A binder to this site had to hold a surface with little deep relief to suggest itself from the chemistry alone: a few hydrophobic side chains on strands, bordered by loops of small, polar and charged residues. The problem was to bury the nonpolar patches without stripping water from polar groups that gained no partner in return. The target was a bacterial DUF2190 domain-containing protein, and the binder a nanobody. All structures and binding effects described here were model predictions, not experimental measurements.

Target sequence: MVTESGLKLRTKLESAKTLKATTGTSETLSAGGMTVVGDTLGVVVEDAGTSSDFVLVYEAEKIVVPKATGTGRNLAAGSSVYYDATAQKVTDVATGNAKCGKALEAAGENDDEVLVDLIVLS

Starting nanobody: EVQLQASGGGFVQPGGSLRLSCAASGYSIKFQPMGWFRQAPGKEREFVSAIAAAYDGTTYYADSVKGRFTISRDNSKNTVYLQMNSLRAEDTATYYCAPVRPTYDGGWRPVYDYWGQGTQVTVSS

Co-folded model of the target and the binder:
């Protein structure tokens, strides 16, 4: 299943793991973006304004996530992906970054998103 | 907005030990690589140590502190520590913590220009 304008999930949402949270007084979130709630990394389901409830997907198969771009930022199909907390995107750069899944398709250095299995080890 | 508070500095004799703390507020540091830097009077700020994000916990050190300093983190307290042993006069500096990101050459650089107050470490007889 693929949703428009944000969250892109190629499997049923009911098989994904989610949690509910509330944005801060100066925080807004866009559907399909990544963020951290408490100690949990995930993907935002729908746009959320300030001080608003939202749903975070923290484990899912076949979910599209934002990807870092730039020279050398390539992901091969089957490779591990890592979370760049500063960019709030996945990257091929392992050094210093938490592993958060596997790329299911290749993504080149100019691709700003990638299909992954999102698995955040606790 | 990220708020970082470094503390634990003081006066110590050569060979002594100190433990620095860096408490973060406003976000979880679990997924953010963190590091320590220092600046002595009249010198440029230099890298001291870094610790990777969760799961890995790999630590990195400047050659001048390897074997003497240990970086660690406690995600439940949202805090990074720097245990400094076998202190030398050359370790005298203001110490700063910051979120960091790797460079291609294996180094570390701070994410932001802002450094805060830091904590003073003075090693003297």
């Amino acid at each position: 299943m693929v949703t428009e304008s944000g969250l892109k999930l190629r499997t049923k949402l009911e098989s994904a793991k989610t949690l509910k949270a509330t944005t801060g007084t100066s925080e807004t979130l866009s559907a399909g973006g990544m963020t951290v709630v408490g100690d949990t990394l995930g993907v935002v389901v729908e746009d959320a304004g300030t001080s608003s409830d939202f749903v975070l997907v923290y484990e899912a198969e076949k979910i599209v996530v934002p990807k870092a771009t730039g020279t050398g930022r390539n992901l091969a199909a089957g490779s591990s992906v890592y979370y760049d907390a500063t960019a709030q995107k996945v990257t091929d750069v392992a050094t210093g970054n938490a592993k958060c899944g596997k790329a299911l398709e290749a993504a080149g250095e100019n691709d700003d998103e990638v299909l992954v299995d999102l698995i955040v080890l606790s | 907005e990220v708020q970082l508070q470094a503390s634990g500095g003081g006066f110590v004799q050569p060979g002594g030990s100190l433990r620095l703390s860096c408490a973060a507020s406003g976000y979880s540091i679990k997924f953010q690589p963190m590091g320590w830097f220092r600046q002595a009077p009249g010198k440029e700020r230099e890298f001291v140590s870094a610790i990777a994000a969760a799961y890995d916990g790999t630590t990195y050190y400047a050659d001048s502190v390897k074997g003497r300093f240990t970086i660690s983190r406690d995600n439940s307290k949202n805090t990074v520590y720097l245990q400094m042993n076998s202190l030398r006069a050359e370790d005298t500096a203001t110490y700063y913590c910051a979120p960091v990101r790797p460079t291609y050459d294996g180094g570390w650089r701070p994410v932001y220009d802002y450094w805060g107050q830091g904590t003073q470490v003075t090693v003297s007889s």

Residues were numbered sequentially along each chain, without an antibody numbering scheme. Each step edited the running best, initially the starting nanobody.

## Step 1: P33T/Y55M/Y104W

The binder's Pro33, in CDR1, lay against target Gly96, and its CDR2 Tyr55 against target Ala98, Leu121 and Ser122. Tyr104, in CDR3, had no steady contact. With P33T/Y55M/Y104W, the binder likely ranked far below the running best. The variant could not be placed reliably on the target. Losing the proline's rigidity or the ring at position 55 may have mattered, but the edits could not be separated.

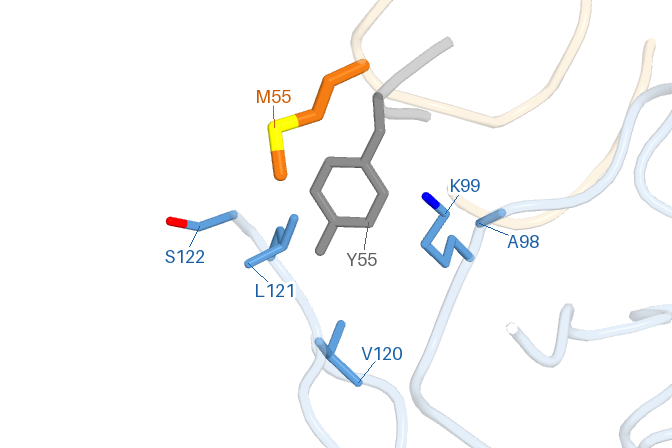
Y55M, with the variant laid onto the earlier pose, showing the old side chain in gray, the new one in orange and target residues, including Ala98, Leu121 and Ser122, in blue. In every panel, a dashed line is a polar contact in that particular model; some don't hold up in repeat predictions, and the text doesn't count them.

## Step 2: A52S

Ala52, in the binder's CDR2, rested against target Gly96. Edited by A52S, the binder was predicted to bind less strongly. No dependable pose emerged. Glycine offers only backbone to pack against, and a hydroxyl may have suited that close approach less well than a plain methyl group.

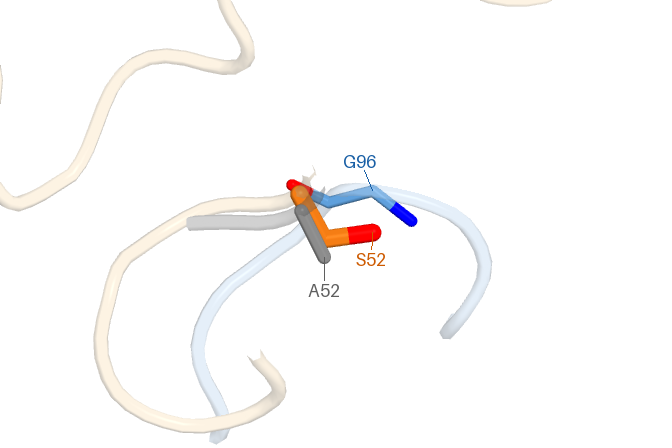
A52S beside target Gly96.

## Step 3: S28K/A53M

The binder's CDR1 Ser28 only grazed target Val36 and Gly38. Its CDR2 Ala53 formed a backbone-to-backbone hydrogen bond with target Gly96 and contacted Asn97 and Ala98. Following S28K/A53M, the modelled complex was much less stable, and its geometry was uncertain. Backbone pairing holds two chains close together, so methionine may have lacked room, although the lysine could also have contributed.

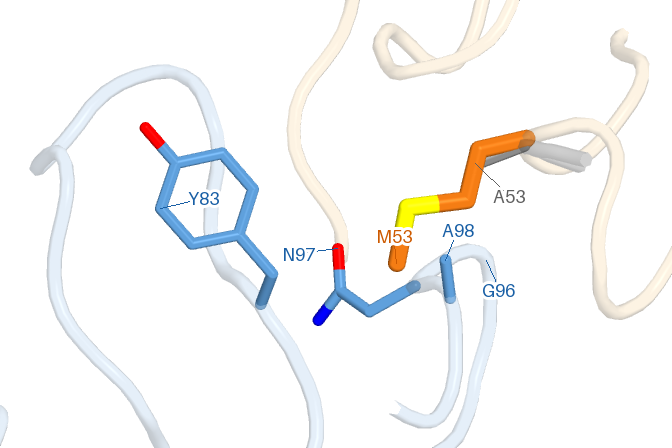
A53M, with the variant laid onto the earlier pose, near target Gly96, Asn97 and Ala98.

## Step 4: K30T/Y55F

The binder's CDR1 Lys30 lay against target Asp39 and hydrogen-bonded to its backbone, while Tyr55 met target Ala98, Leu121 and Ser122. With K30T/Y55F, the binder likely ranked above the running best, and both edits were carried forward. Thr30 still contacted Asp39, without the backbone hydrogen bond, and Phe55 now lay against Val120 and Ser122. Threonine has less flexibility to lose on binding, and phenylalanine has no hydroxyl to desolvate beside a valine. Either could have accounted for the gain.

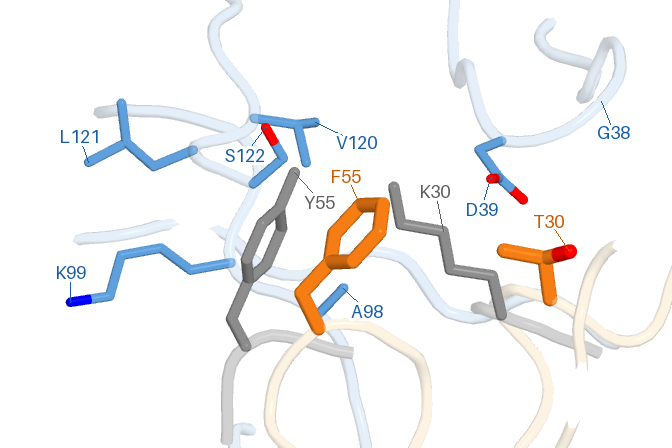
K30T/Y55F with target residues including Asp39, Val120, Leu121 and Ser122.

## Step 5: Y27T/F31I/Y112F

Phe31, in the binder's CDR1, was its most widely connected residue, touching target Val36, Asp39, Leu41, Tyr83, Ala98 and Val120. Binder Tyr27 and Tyr112 merely brushed target Ala85 and Thr86, respectively. Edited by Y27T/F31I/Y112F, the binder was expected to bind far less strongly. Its position on the target was unresolved. Isoleucine is hydrophobic but shorter and branched, and may have failed to span the patch that the ring covered. The tyrosines might also have supported their loops.

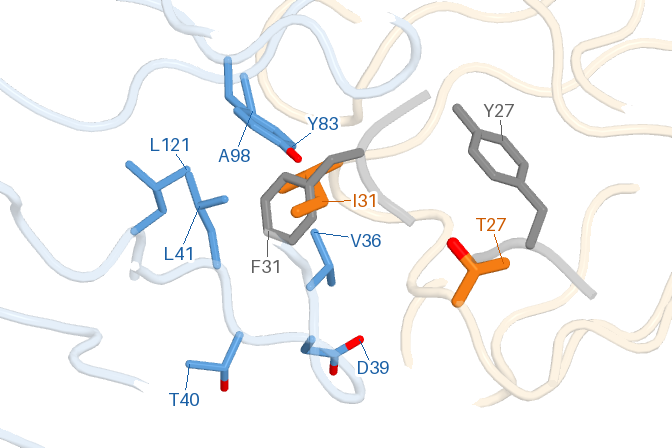
Y27T/F31I with target residues including Val36, Leu41, Tyr83 and Ala98.

## Step 6: Y27F/F31Y/Q32R

Alongside the marginal Tyr27 and the central Phe31, this step altered the binder's Gln32, which lay against target Ala85 and hydrogen-bonded to Thr86. Following Y27F/F31Y/Q32R, the predicted complex was far less stable, with no trustworthy pose. Tyr31 kept the ring but would have brought a hydroxyl into largely nonpolar surroundings, while arginine may have disrupted the neighbouring hydrogen bond. The result did not show that tyrosine alone was unsuitable.

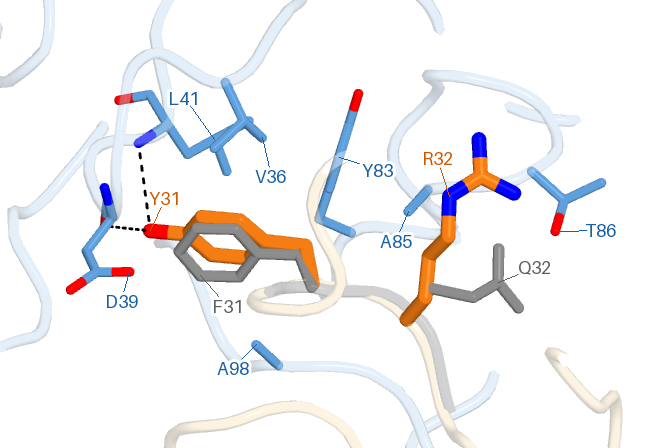
F31Y/Q32R with target residues including Leu41, Tyr83, Ala85 and Thr86.

## Step 7: Y27H/F31M/A53I

The binder's Tyr27 skimmed target Ala85, Phe31 covered the hydrophobic patch, and Ala53 paired with the Gly96 backbone while touching Asn97. With Y27H/F31M/A53I, the binder likely ranked well below the running best. The model settled on no clear arrangement. Flexible methionine may have been a poor substitute for a flat ring, and branched isoleucine may have crowded the backbone pairing, though neither was tested alone.

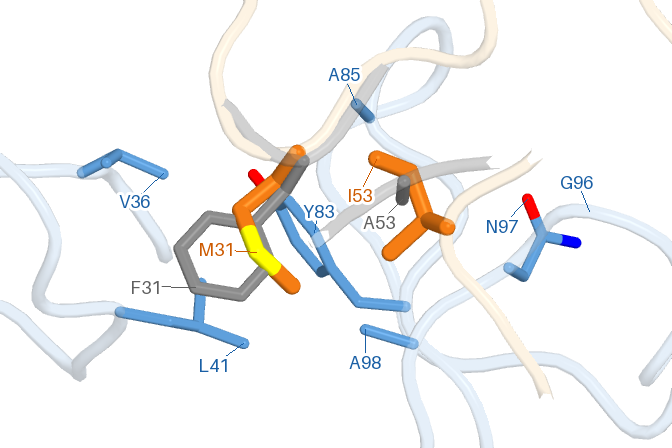
F31M/A53I, with the variant laid onto the earlier pose, near target Leu41, Tyr83, Gly96 and Asn97.

## Step 8: Q32R

This step isolated one edit at the binder's Gln32, the partner of target Ala85 and Thr86. Edited by Q32R, the binder was predicted to bind much less strongly, and it could not be positioned with confidence. A neutral amide apparently suited these small, uncharged partners better than a longer, charged side chain. This edit alone could therefore have explained the loss in step 6.

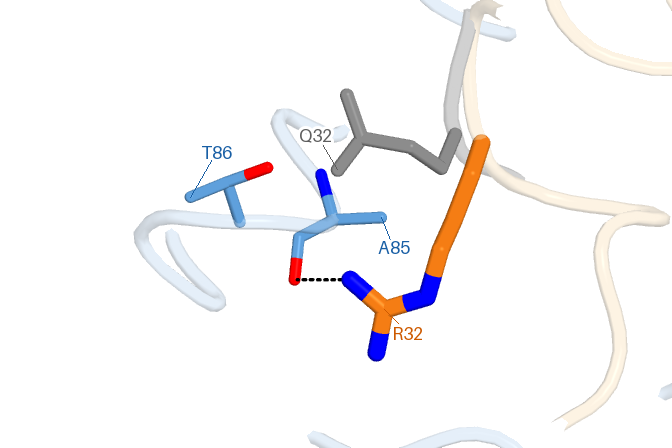
Q32R beside target Ala85 and Thr86.

## Step 9: T30N/A54F/R101N

The binder's Thr30 contacted target Asp39, and its CDR2 Ala54 just reached Ala98. In CDR3, Arg101 formed a salt bridge with target Asp84 and lay against Thr86. Following T30N/A54F/R101N, the computed complex was far less stable. No reliable pose was available to explain why. A large ring beside the backbone pairing at position 53 might have caused crowding, but the loss could not be assigned to it, to Asn30 or to the removal of the salt bridge.

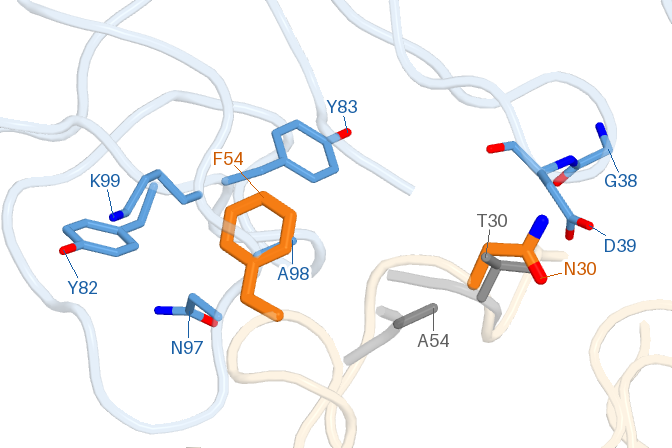
T30N/A54F, with the variant laid onto the earlier pose, near target Asp39, Asn97 and Ala98.

## Step 10: Y104E

The binder's Tyr104, in CDR3, made no lasting contact with the target. With Y104E, the binder likely ranked above the running best, and the edit was kept. Glu104 made no lasting contact either, so the interface did not explain the improvement. An indirect effect on loop conformation or overall charge was possible.

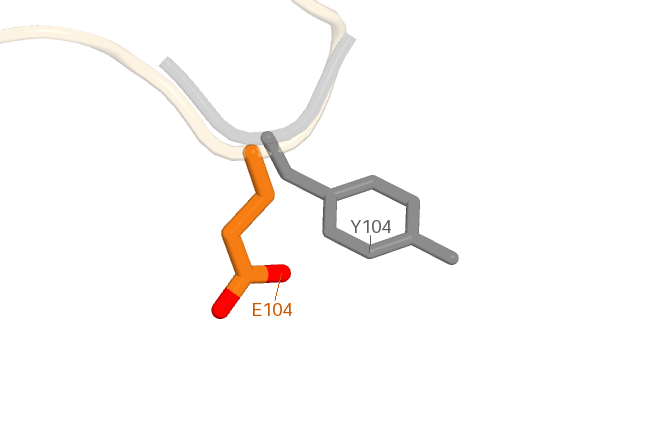
Y104E, with no target residue close enough to be drawn.

## Step 11: Q32R/G57T

The binder's Gln32 still engaged target Ala85 and Thr86, whereas its CDR2 Gly57 had no steady partner. Edited by Q32R/G57T, the binder was expected to bind less strongly. Arg32 only grazed Ala85 and Thr86, without the hydrogen bond. Thr57 gained no contact, and Phe55 lost its contact with target Val120. Together with step 8, this suggested that arginine could not reproduce the fit of glutamine, although the effect of Thr57 remained unknown.

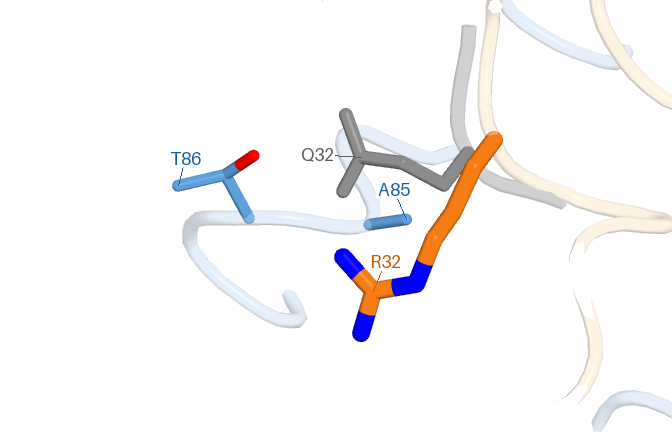
Q32R beside target Ala85 and Thr86.

## Step 12: F31S/A53G/F55W

The binder's Phe31 occupied the hydrophobic patch, Ala53 paired with target Gly96, and Phe55 lay against target Val120 and Ser122. Following F31S/A53G/F55W, the modelled complex was much less stable and had no well-defined pose. Serine would have left most of the patch uncovered, glycine may have loosened CDR2, and tryptophan may have been too large. Any of these could have contributed.

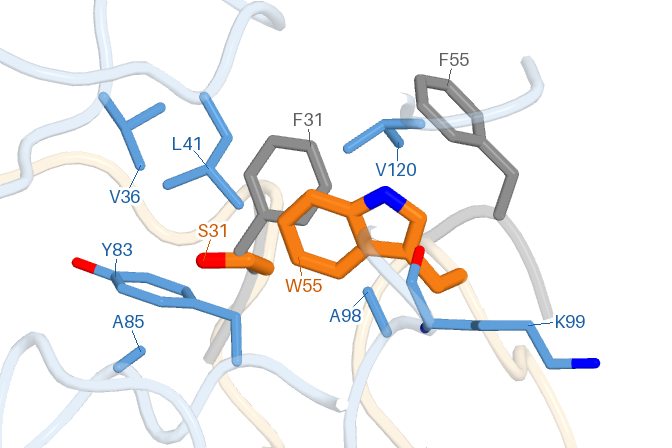
F31S/F55W, with the variant laid onto the earlier pose, near target Val36, Leu41, Tyr83 and Val120.

## Step 13: A52S

The edit of step 2 recurred in the newer background, where the binder's Ala52 still rested on target Gly96. With A52S, the binder likely ranked below the running best. This time a pose was obtained, in which Ser52 touched Gly96 but formed no hydrogen bond to the target. Both results were consistent with a cost for confining a hydroxyl without a partner.

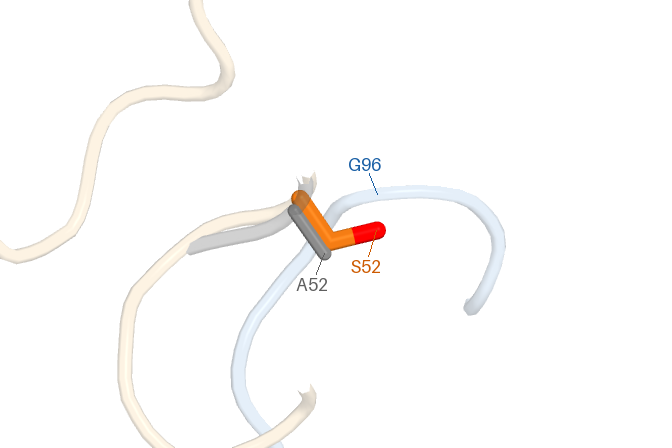
A52S next to target Gly96.

## Step 14: R101Q/P102A/P110A

In the binder's CDR3, Arg101 held its salt bridge to target Asp84 and touched Thr86, Pro102 lay against target Thr95, and Pro110 had no steady contact. Edited by R101Q/P102A/P110A, the binder was predicted to bind more strongly, and all three edits were carried forward. Gln101 only brushed Asp84 and Thr86, Ala102 retained the Thr95 contact, and Ala110 remained without a partner. The binder's framework Tyr60 newly met Thr95. Removing the prolines may have let the loop settle differently, though no edit could be credited individually. The salt bridge was dispensable in this combination, perhaps because exposed ion pairs often barely repay their desolvation.

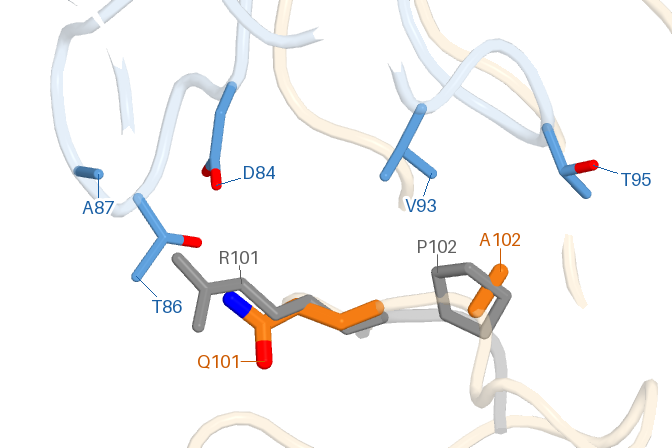
R101Q/P102A with target residues including Asp84, Thr86 and Thr95.

## Step 15: T30W

In the running best, the binder's Thr30 both touched target Asp39 and hydrogen-bonded to it. Following T30W, the predicted complex was less stable. Trp30 still lay against Asp39, but the hydrogen bond was gone and no new partner appeared. A small hydroxyl-bearing side chain seemed to suit this acidic residue better than a bulky ring.

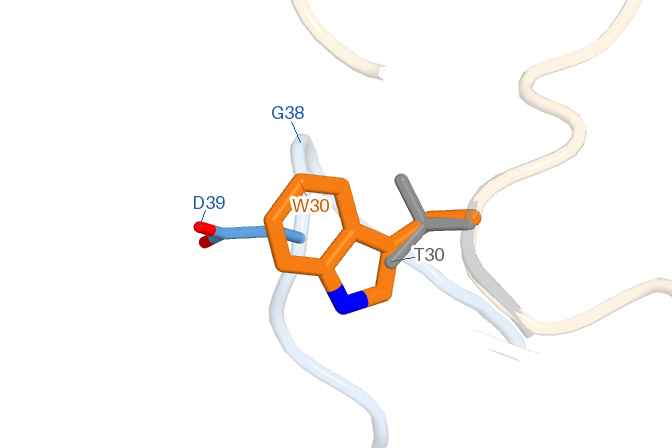
T30W beside target Gly38 and Asp39.

## Step 16: Q32S/F55Y/G57D

The binder's Gln32 engaged target Ala85 and Thr86, Phe55 contacted Val120 and Ser122, and Gly57 had no steady partner. With Q32S/F55Y/G57D, the binder likely ranked below the running best. Ser32 scarcely reached Ala85 and lacked the Thr86 hydrogen bond, Tyr55 kept both contacts, and Asp57 made none. Elsewhere, binder Ser28 gained a hydrogen bond to the target's Gly38 backbone, and Ala53 regained contact with Ala98. These gains did not compensate, plausibly because serine was too short to replace glutamine, although the other edits may have shared the cost.

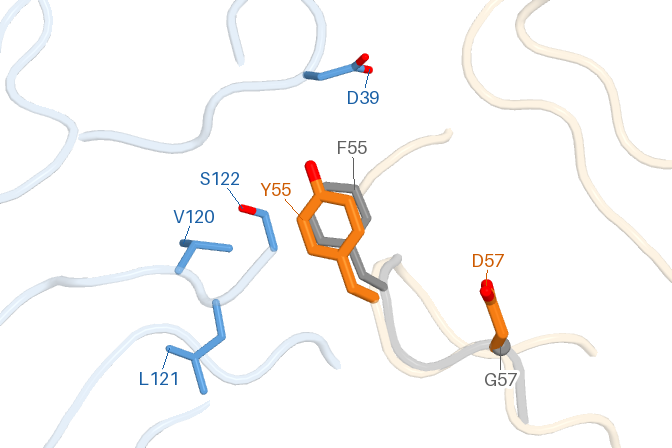
F55Y/G57D with target Asp39, Val120, Leu121 and Ser122.

## The resulting design and the needs of the site

The best design overall came from step 14 and carried K30T/Y55F/R101Q/P102A/Y104E/P110A. It was predicted to bind far better than the starting nanobody, with a confidently modelled interface.

Final nanobody: EVQLQASGGGFVQPGGSLRLSCAASGYSITFQPMGWFRQAPGKEREFVSAIAAAFDGTTYYADSVKGRFTISRDNSKNTVYLQMNSLRAEDTATYYCAPVQATEDGGWRAVYDYWGQGTQVTVSS

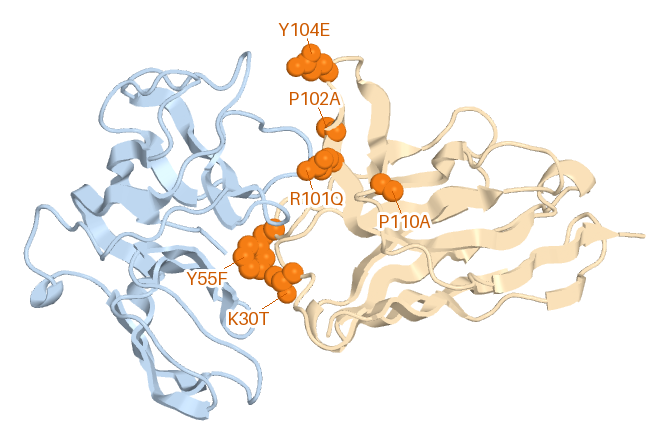
The whole final complex, with the target in pale blue, the binder in pale orange and the side chains that differ from the start as orange spheres.

The predictions favored an interface centred on the binder's Phe31, which covered target Val36, Asp39, Thr40, Leu41, Tyr83, Ala98 and Val120. Every variant replacing it fared much worse, although each also carried other edits. On either side, they favored neutral hydrogen-bonding residues of suitable length: Thr30 for target Asp39 and Gln32 for target Thr86.

Around target Gly96, the favored binder residues were compact: Pro33, Ala52 and the backbone-paired Ala53. Phe55 supplied a ring for target Val120 and Ser122. Binder Tyr60, Ala102 and Trp108 gathered around target Thr95, with Val111 against Thr86. A salt bridge to target Asp84 was not required, and glutamate was favored at binder position 104 for reasons the contacts did not reveal.

The clearest things to avoid in the binder, according to single-edit predictions, were tryptophan at position 30, arginine at 32 and serine at 52. Combined edits argued more tentatively against bulk at positions 53 and 54 and against giving up the phenylalanine at 31.